Q: The target is a chemoreceptor zinc-binding domain-containing protein from Comamonadaceae.

Target sequence: MALFRRFFGAEGAVHDNQLQAEAADAVQGLDIDAAVVAHQQWKQHLLAHLAGHPEAGLDVEQICRDDRCDLGRWIHGQARARLGTFPGFTTLLSHHRMFHHVACNVLALEQAGKRSDARRMVTDQFEAYSDRVTEDLRLLQQVVNQPRSEPGRSN

Starting binder: QYSKEFKEEAKKDVIFVYNDYQDIKKDKKVSKKIKELSKENAIDIAEDNADESDLAKEVIKEIKN

Co-folded model of the target and the binder:
């Protein structure tokens, strides 16, 4: 199936119940729906910050580092050891790292007095990486939720 | 295996983070903490690509020195 191969790469050319079970087990440590919502809300948090109405206590390290949010802790925790060789996971890691780097740049542009550039970066580059992280998480969710492959049974 | 498009995206990302870091480190108004976090991000992103990109290897050398 196309989605299975996108996540697992060559090892997923044919559906493999063991690979699916491994991914499903690794995902137990992550609420994918909550992670998508949380990362989609960052746009509004950054725009509010730039308008002088920051969400209570936005910590620069939580904004800039890719290992302090729930998704980042999952990516850099046991999930990397379990899924780290699969292209679906390495793509997610890369997009999420860029998500936080671009957020860090938004703060740098604000400090530099370039607020219009900061707002543009939020609506352009930051939103693009937010969309990519969402797509990667939805791929993982779909792969985990596919019907299992059994002889003589299909979905 | 990564698609050709993802590998090209990664090259653009390395260029993007290098240029961003160079601008950030020169700006007197940007805090030392944000400069250090930007530096760490650029190194991490370049290191993810160093096996496949001479540009990423050069970026790491430039940033660390």
């Amino acid at each position: 199936m196309a989605l299975f191969r996108r996540f697992f790469g060559a090892e997923g050319a044919v559906h493999d119940n063991q690979l699916q079970a491994e991914a499903a087990d690794a995902v137990q440590g992550l609420d994918i729906d909550a992670a998508v919502v949380a990362h989609q809300q960052w746009k509004q948090h950054l725009l509010a910050h730039l308008a002088g109405h920051p969400e209570a206590g936005l910590d620069v390290e939580q904004i800039c580092r890719d290992d302090r949010c729930d998704l980042g802790r999952w990516i850099h925790g046991q999930a990397r050891a379990r899924l780290g060789t699969f292209p679906g996971f390495t793509t997610l890691l890369s997009h999420h790292r860029m998500f936080h780097h671009v957020a860090c740049n938004v703060l740098a542009l604000e400090q530099a007095g370039k607020r219009s550039d900061a707002r543009r970066m939020v609506t352009d580059q930051f939103e693009a990486y937010s969309d990519r992280v969402t797509e990667d998480l939805r791929l993982l969710q779909q792969v985990v939720n596919q019907p299992r492959s059994e002889p003589g049974r299909s979905n | 295996q990564y698609s050709k498009e993802f590998k090209e995206e990664a090259k653009k990302d390395v260029i993007f983070v290098y240029n961003d870091y160079q601008d950030i480190k020169k700006d007197k108004k940007v805090s030392k903490k944000i400069k250090e976090l930007s530096k760490e991000n650029a190194i991490d992103i370049a290191e993810d690509n160093a096996d496949e990109s001479d540009l990423a290897k050069e970026v790491i050398k430039e940033i660390k020195n």

A: All structures and binding effects here are computed by a model, not measured.

Q: What does changing binder valine 30 to tyrosine do?

A: It is expected to reduce affinity sharply. This loop position keeps touching target Ala108 and adds Ala112, but binder Ser31 and Ile34 lose contacts with target Gln111. The ring may be too bulky to let its neighbours settle. The starting design remains the reference.

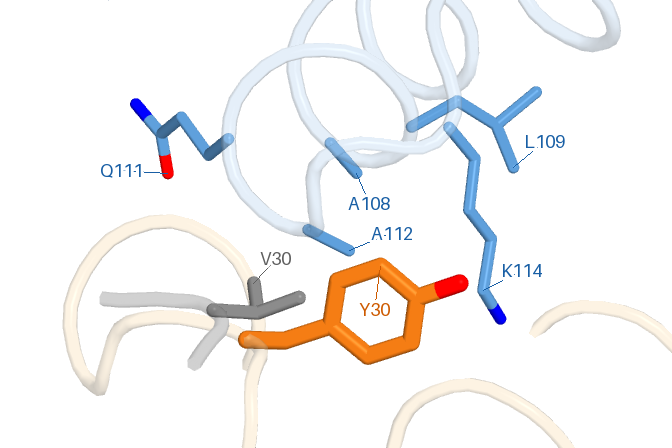
Valine 30 to tyrosine near target Ala108, Gln111 and Ala112, with the old side chain gray, the new one orange and the target blue. Only one of the repeated predictions is pictured each time, with dashes for its possible hydrogen bonds; a bond that most other predictions lack is treated as absent in the text.

Q: What about aspartate 13 to phenylalanine, valine 30 to glutamine and isoleucine 34 to tryptophan?

A: The mutant scores far below the reference. In the reference, Asp13 in helix 1 hydrogen-bonds to target Tyr129, while Val30 and helix 2's Ile34 sit around target Ala108. Larger residues might crowd these sites, but the mutant cannot be placed reliably, so its contacts offer no explanation.

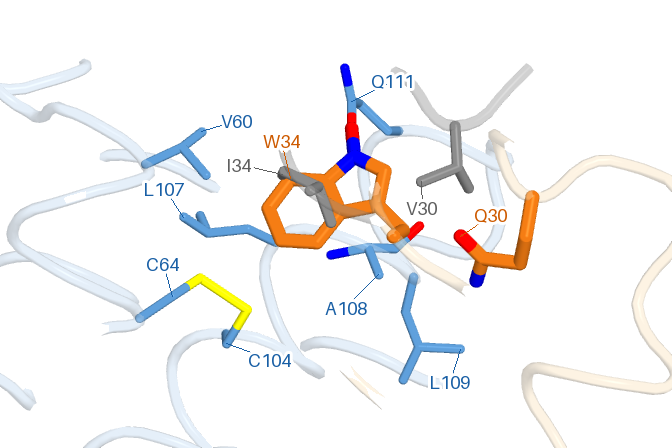
Isoleucine 34 to tryptophan and valine 30 to glutamine, with target Leu107, Ala108 and Gln111.

Q: And aspartate 20 to glutamate, in helix 1?

A: Predicted affinity is essentially unchanged, so the reference stays. Aspartate hydrogen-bonds to target His101 and Asn105, whereas the longer glutamate only rests against Asn105. Those bonds appear dispensable here.

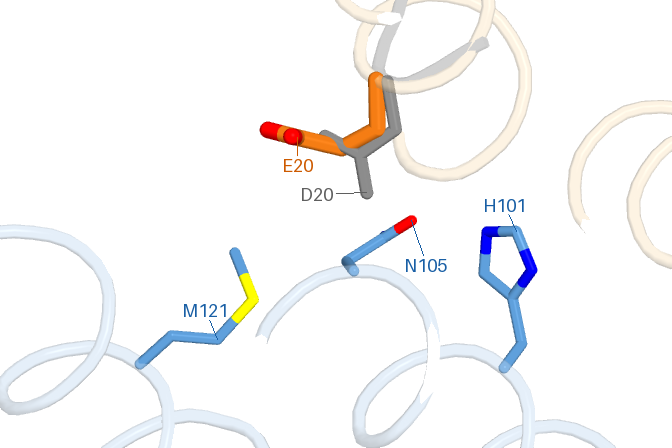
Aspartate 20 to glutamate, with target His101, Asn105 and Met121.

Q: How does phenylalanine 16 to methionine fare?

A: The modelled interface improves, and this mutant becomes the reference. From helix 1, methionine keeps the ring's contacts with target Met98 and Gln125 but gives up Val102. A flexible hydrophobic chain may fit this surface more easily than a rigid ring.

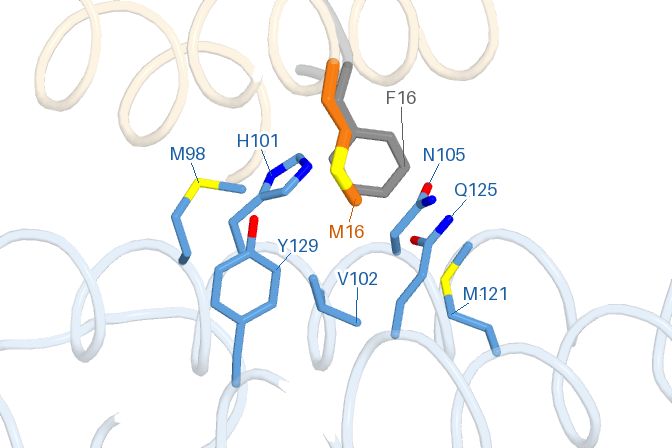
Phenylalanine 16 to methionine, with target Met98, Val102 and Gln125.

Q: Next, aspartate 20 to phenylalanine, isoleucine 34 to valine and isoleucine 60 to valine?

A: This underperforms the Met16 reference in silico. Phe20 reaches target Ala108 and Leu109 but cannot hydrogen-bond to His101. The shorter Val34 loses target Val60 and Leu107, and binder position 60, in helix 3, makes no lasting contact either way. Lost bonding or thinner hydrophobic contact could be responsible.

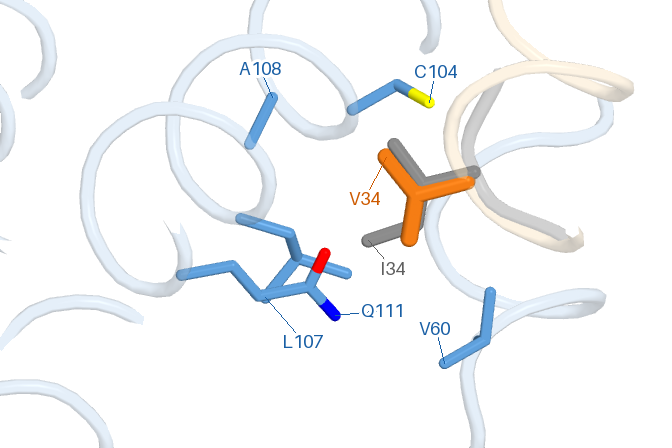
Isoleucine 34 to valine, with target Val60, Leu107 and Ala108.

Q: What happens with aspartate 20 to leucine alone?

A: The modelled interface deteriorates. Leucine touches target Asn105 and Met121 but lets go of His101, and binder Asp44 loses its salt bridge to target Arg97. A polar side chain may suit this polar spot better, at least with these neighbours.

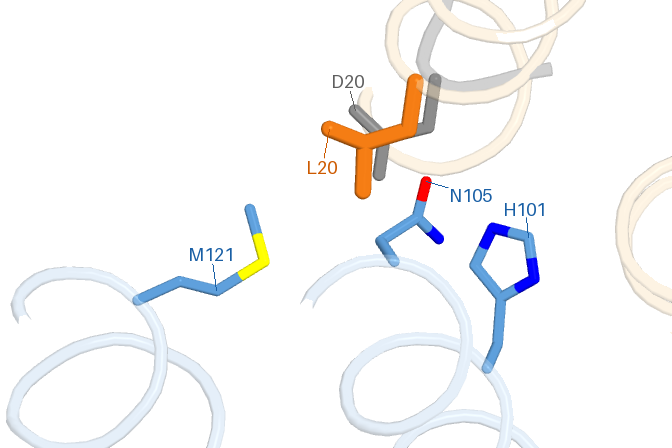
Aspartate 20 to leucine, with target His101, Asn105 and Met121.

Q: And isoleucine 63 to leucine?

A: It scores level with the reference and is not kept. Neither side chain at this helix 3 position steadily touches the target, which fits the lack of effect.

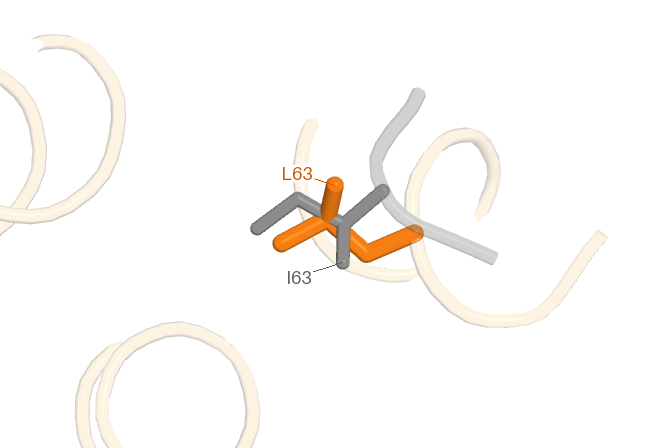
Isoleucine 63 to leucine, with no target residue near enough to draw.

Q: What about aspartate 13 to threonine, isoleucine 24 to leucine and lysine 29 to leucine?

A: Together they are expected to reduce affinity. Thr13 keeps target Met98 but loses the hydrogen bond to Tyr129. Leu24, in helix 1, retains target Ala108 but not Asn105, while loop position 29 still touches Ala112. Binder Phe6 and Glu9 also shed contacts, suggesting that the start of helix 1 loosens.

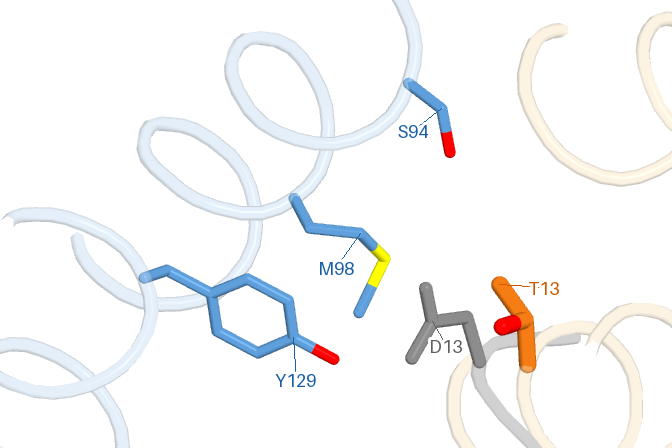
Aspartate 13 to threonine, with target Ser94, Met98 and Tyr129.

Q: Then glutamate 9 to serine, isoleucine 34 to phenylalanine and isoleucine 45 to glycine?

A: The mutant scores below the reference. Serine, in helix 1, loses glutamate's hydrogen bond to target His95 and salt bridge to Arg132. Glycine strips away the helix 2 side chain that covered target Arg97 and Met98, and may destabilize the helix. Phe34 adds target Cys104, but these losses probably outweigh any benefit.

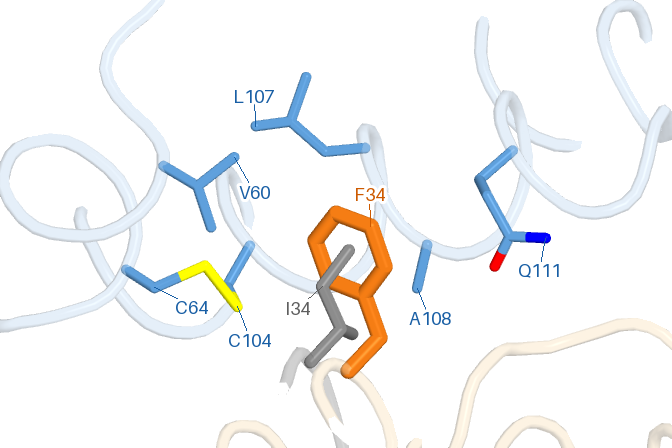
Isoleucine 34 to phenylalanine, with target Cys104, Leu107 and Ala108.

Q: How about valine 17 to alanine, lysine 28 to aspartate and asparagine 49 to leucine?

A: This outperforms the reference in silico and replaces it, carrying these edits forward with Met16. Ala17, in helix 1, leaves target Met98 but keeps His101, which binder Asn41 and Ile45 now touch too. Positions 28, in the loop, and 49, in helix 2, have no persistent target contact before or after. Alanine may let the helices close around His101, though no edit can be credited alone.

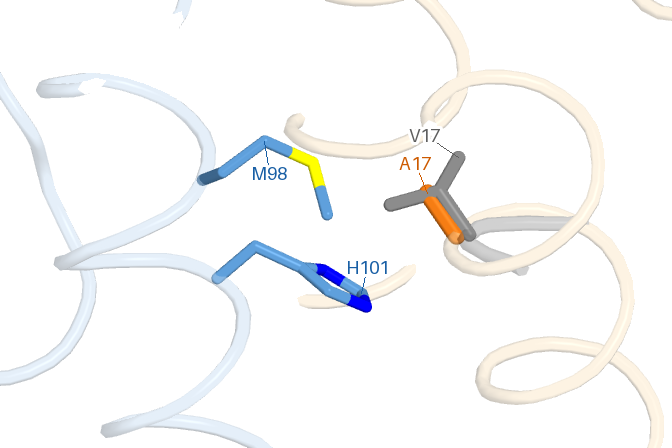
Valine 17 to alanine, with target Met98 and His101.

Q: What follows from glutamate 9 to phenylalanine, lysine 29 to glutamine and isoleucine 45 to glutamate?

A: The modelled interface deteriorates greatly against the new reference. Phe9 loses the bonds to target His95 and Arg132, and Gln29 only grazes Ala112. Glu45 leaves target His101 and pairs with Arg97, while binder Asp44 loses that partner. Placing a charge against hydrophobic target Met98 may add to the cost.

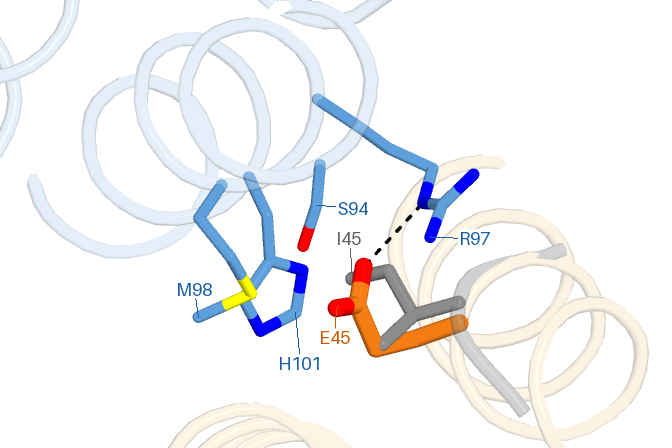
Isoleucine 45 to glutamate, with target Arg97, Met98 and His101.

Q: And glutamate 9 to glutamine, aspartate 20 to histidine and aspartate 48 to valine?

A: Affinity is expected to fall. His20 keeps the hydrogen bond to target His101 and adds one to Gln125. However, neutral Gln9 merely brushes target Arg132, and Val48, in helix 2, forfeits salt bridges to Arg80 and Arg97. Removing acids that face arginines is a plausible cause.

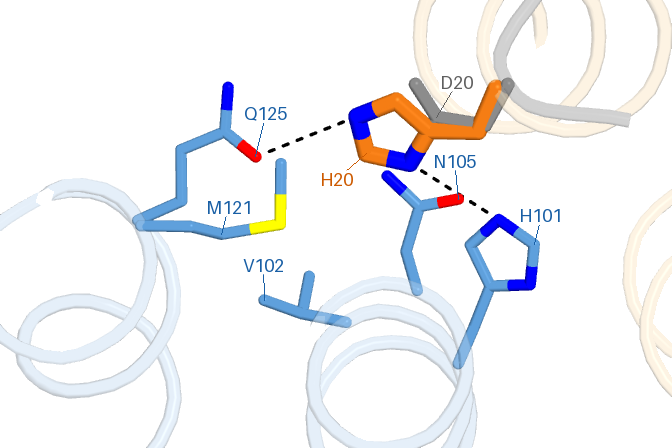
Aspartate 20 to histidine, with target His101, Asn105 and Gln125.

Q: What about phenylalanine 6 to methionine, alanine 17 to glycine and isoleucine 34 to arginine?

A: This mutant scores far below the reference. Met6, in helix 1, trades target Thr90, Thr91 and Ser94 for Pro87, and Gly17 scarcely reaches His101. Arg34 hydrogen-bonds to the backbone of target Leu107 but leaves Ala108, bringing charge into a largely hydrophobic patch. Any of these could contribute.

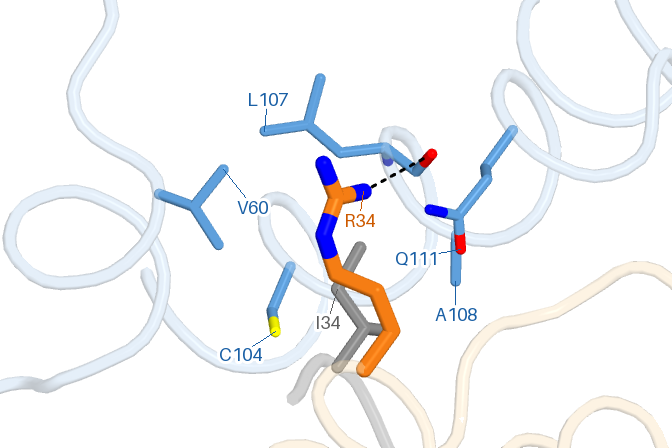
Isoleucine 34 to arginine, with target Val60, Leu107 and Ala108.

Q: What does glutamate 40 to arginine do, in helix 2?

A: Expected affinity hardly moves, and the reference stands. The salt bridge to target Arg65 gives way to one with Asp67, with like charges now close at Arg65. This target loop seems to offer a partner for either charge.

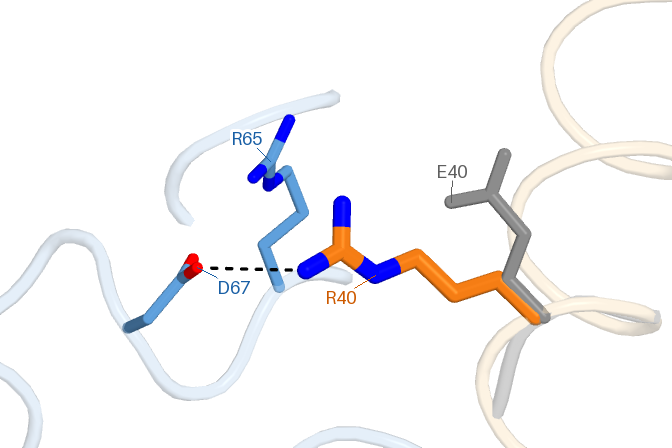
Glutamate 40 to arginine, with target Arg65 and Asp67.

Q: And lysine 29 to phenylalanine, leucine 37 to glutamate and aspartate 44 to alanine?

A: It underperforms heavily in silico, and the binder docks differently. Helix 2 position 37 moves from target Val60, Cys64 and Arg65 to His101. Ala44 has no salt bridge to target Arg97, and Phe29 shifts from Ala112 to Asn105, Leu109 and Asp117. Losing a hydrophobic anchor and a charge pair together may release the original pose.

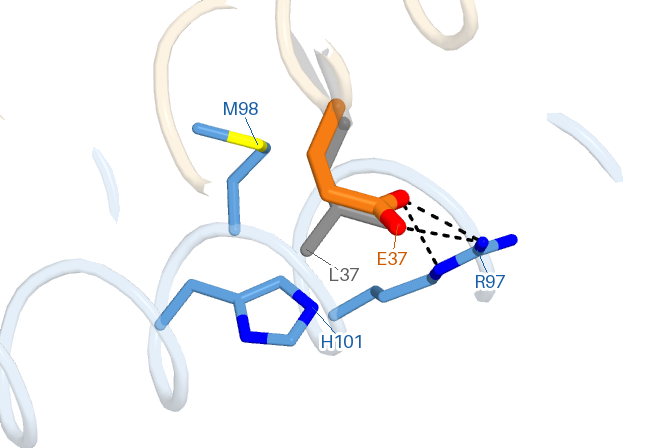
Leucine 37 to glutamate, with the old binder laid onto the new pose, near target Arg97, Met98 and His101.

Q: How does alanine 17 to leucine fare?

A: A large drop in affinity is expected. Leucine touches target Met98 as well as His101, but binder Asp20 loses its hydrogen bond to His101. Since this edit comes alone, it suggests that the position has little room for bulk.

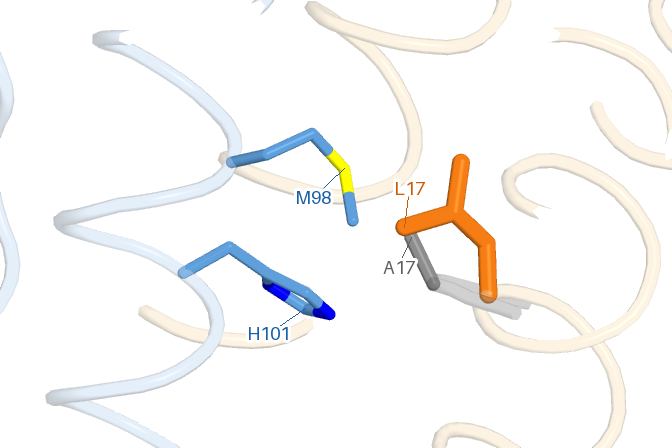
Alanine 17 to leucine, with target Met98 and His101.

Q: What about glutamate 9 to glutamine, aspartate 20 to glutamate and aspartate 44 to glutamate?

A: The modelled interface deteriorates. Glu20 preserves the contacts with target His101 and Asn105, and Glu44 keeps the Arg97 salt bridge, though it lies near the like-charged Asp66. Gln9 again loses the bonds to target His95 and Arg132, making it a likely but unisolated cause.

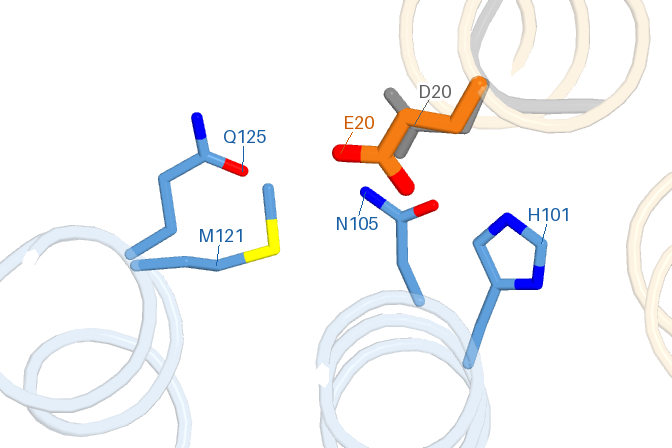
Aspartate 20 to glutamate, with target His101, Asn105 and Gln125.

Q: And methionine 16 to leucine, aspartate 20 to leucine and aspartate 44 to lysine?

A: This scores about even with the reference and is not kept. Leu16 adds target Tyr129 to Met98 and Gln125. Leu20 loses the hydrogen bond to target His101, although the backbone of binder Ala17 forms one. Lys44 swaps a salt bridge for like-charge proximity to target Arg97 and Arg65. Gains may offset losses, but the contacts do not settle it.

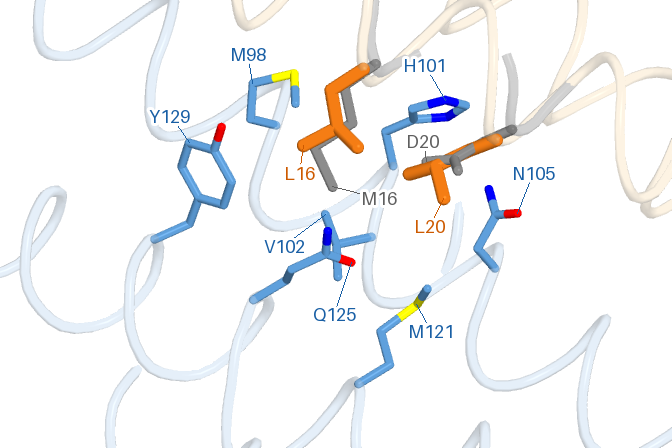
Methionine 16 to leucine and aspartate 20 to leucine, with target Met98, His101 and Tyr129.

Q: Which design is best overall?

A: The one combining phenylalanine 16 to methionine, valine 17 to alanine, lysine 28 to aspartate and asparagine 49 to leucine. It scores far above the start, with a confidently predicted interface.

Final binder: QYSKEFKEEAKKDVIMAYNDYQDIKKDDKVSKKIKELSKENAIDIAEDLADESDLAKEVIKEIKN

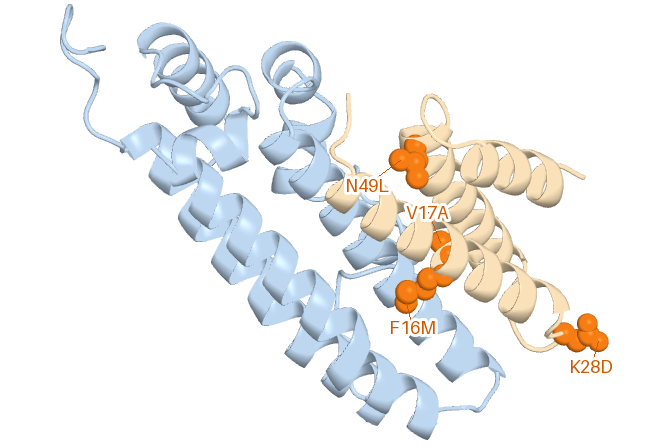
The final complex, with the target pale blue, the binder pale orange and side chains that differ from the start as orange spheres.

Q: What does this target want from a binder?

A: The predictions favor binder helices 1 and 2 fitted closely around target Met98 and His101, with flexible, hydrophobic Met16 and small Ala17. They also favor keeping Ile34, Leu37 and Ile45 hydrophobic, Phe6 against target Thr91 and Ser94, Asp13 beside Tyr129, and acidic Glu9 and Asp48 facing arginines. That evidence comes mostly from combined edits.

Binder position 20 does well with an acid, although leucine passes in one combination, as does lysine at 44. Position 40 accepts either charge. The predictions argue against bulk at 17 or 30 and, less directly, against charges at 34, 37 or 45 or removing the acid at 9.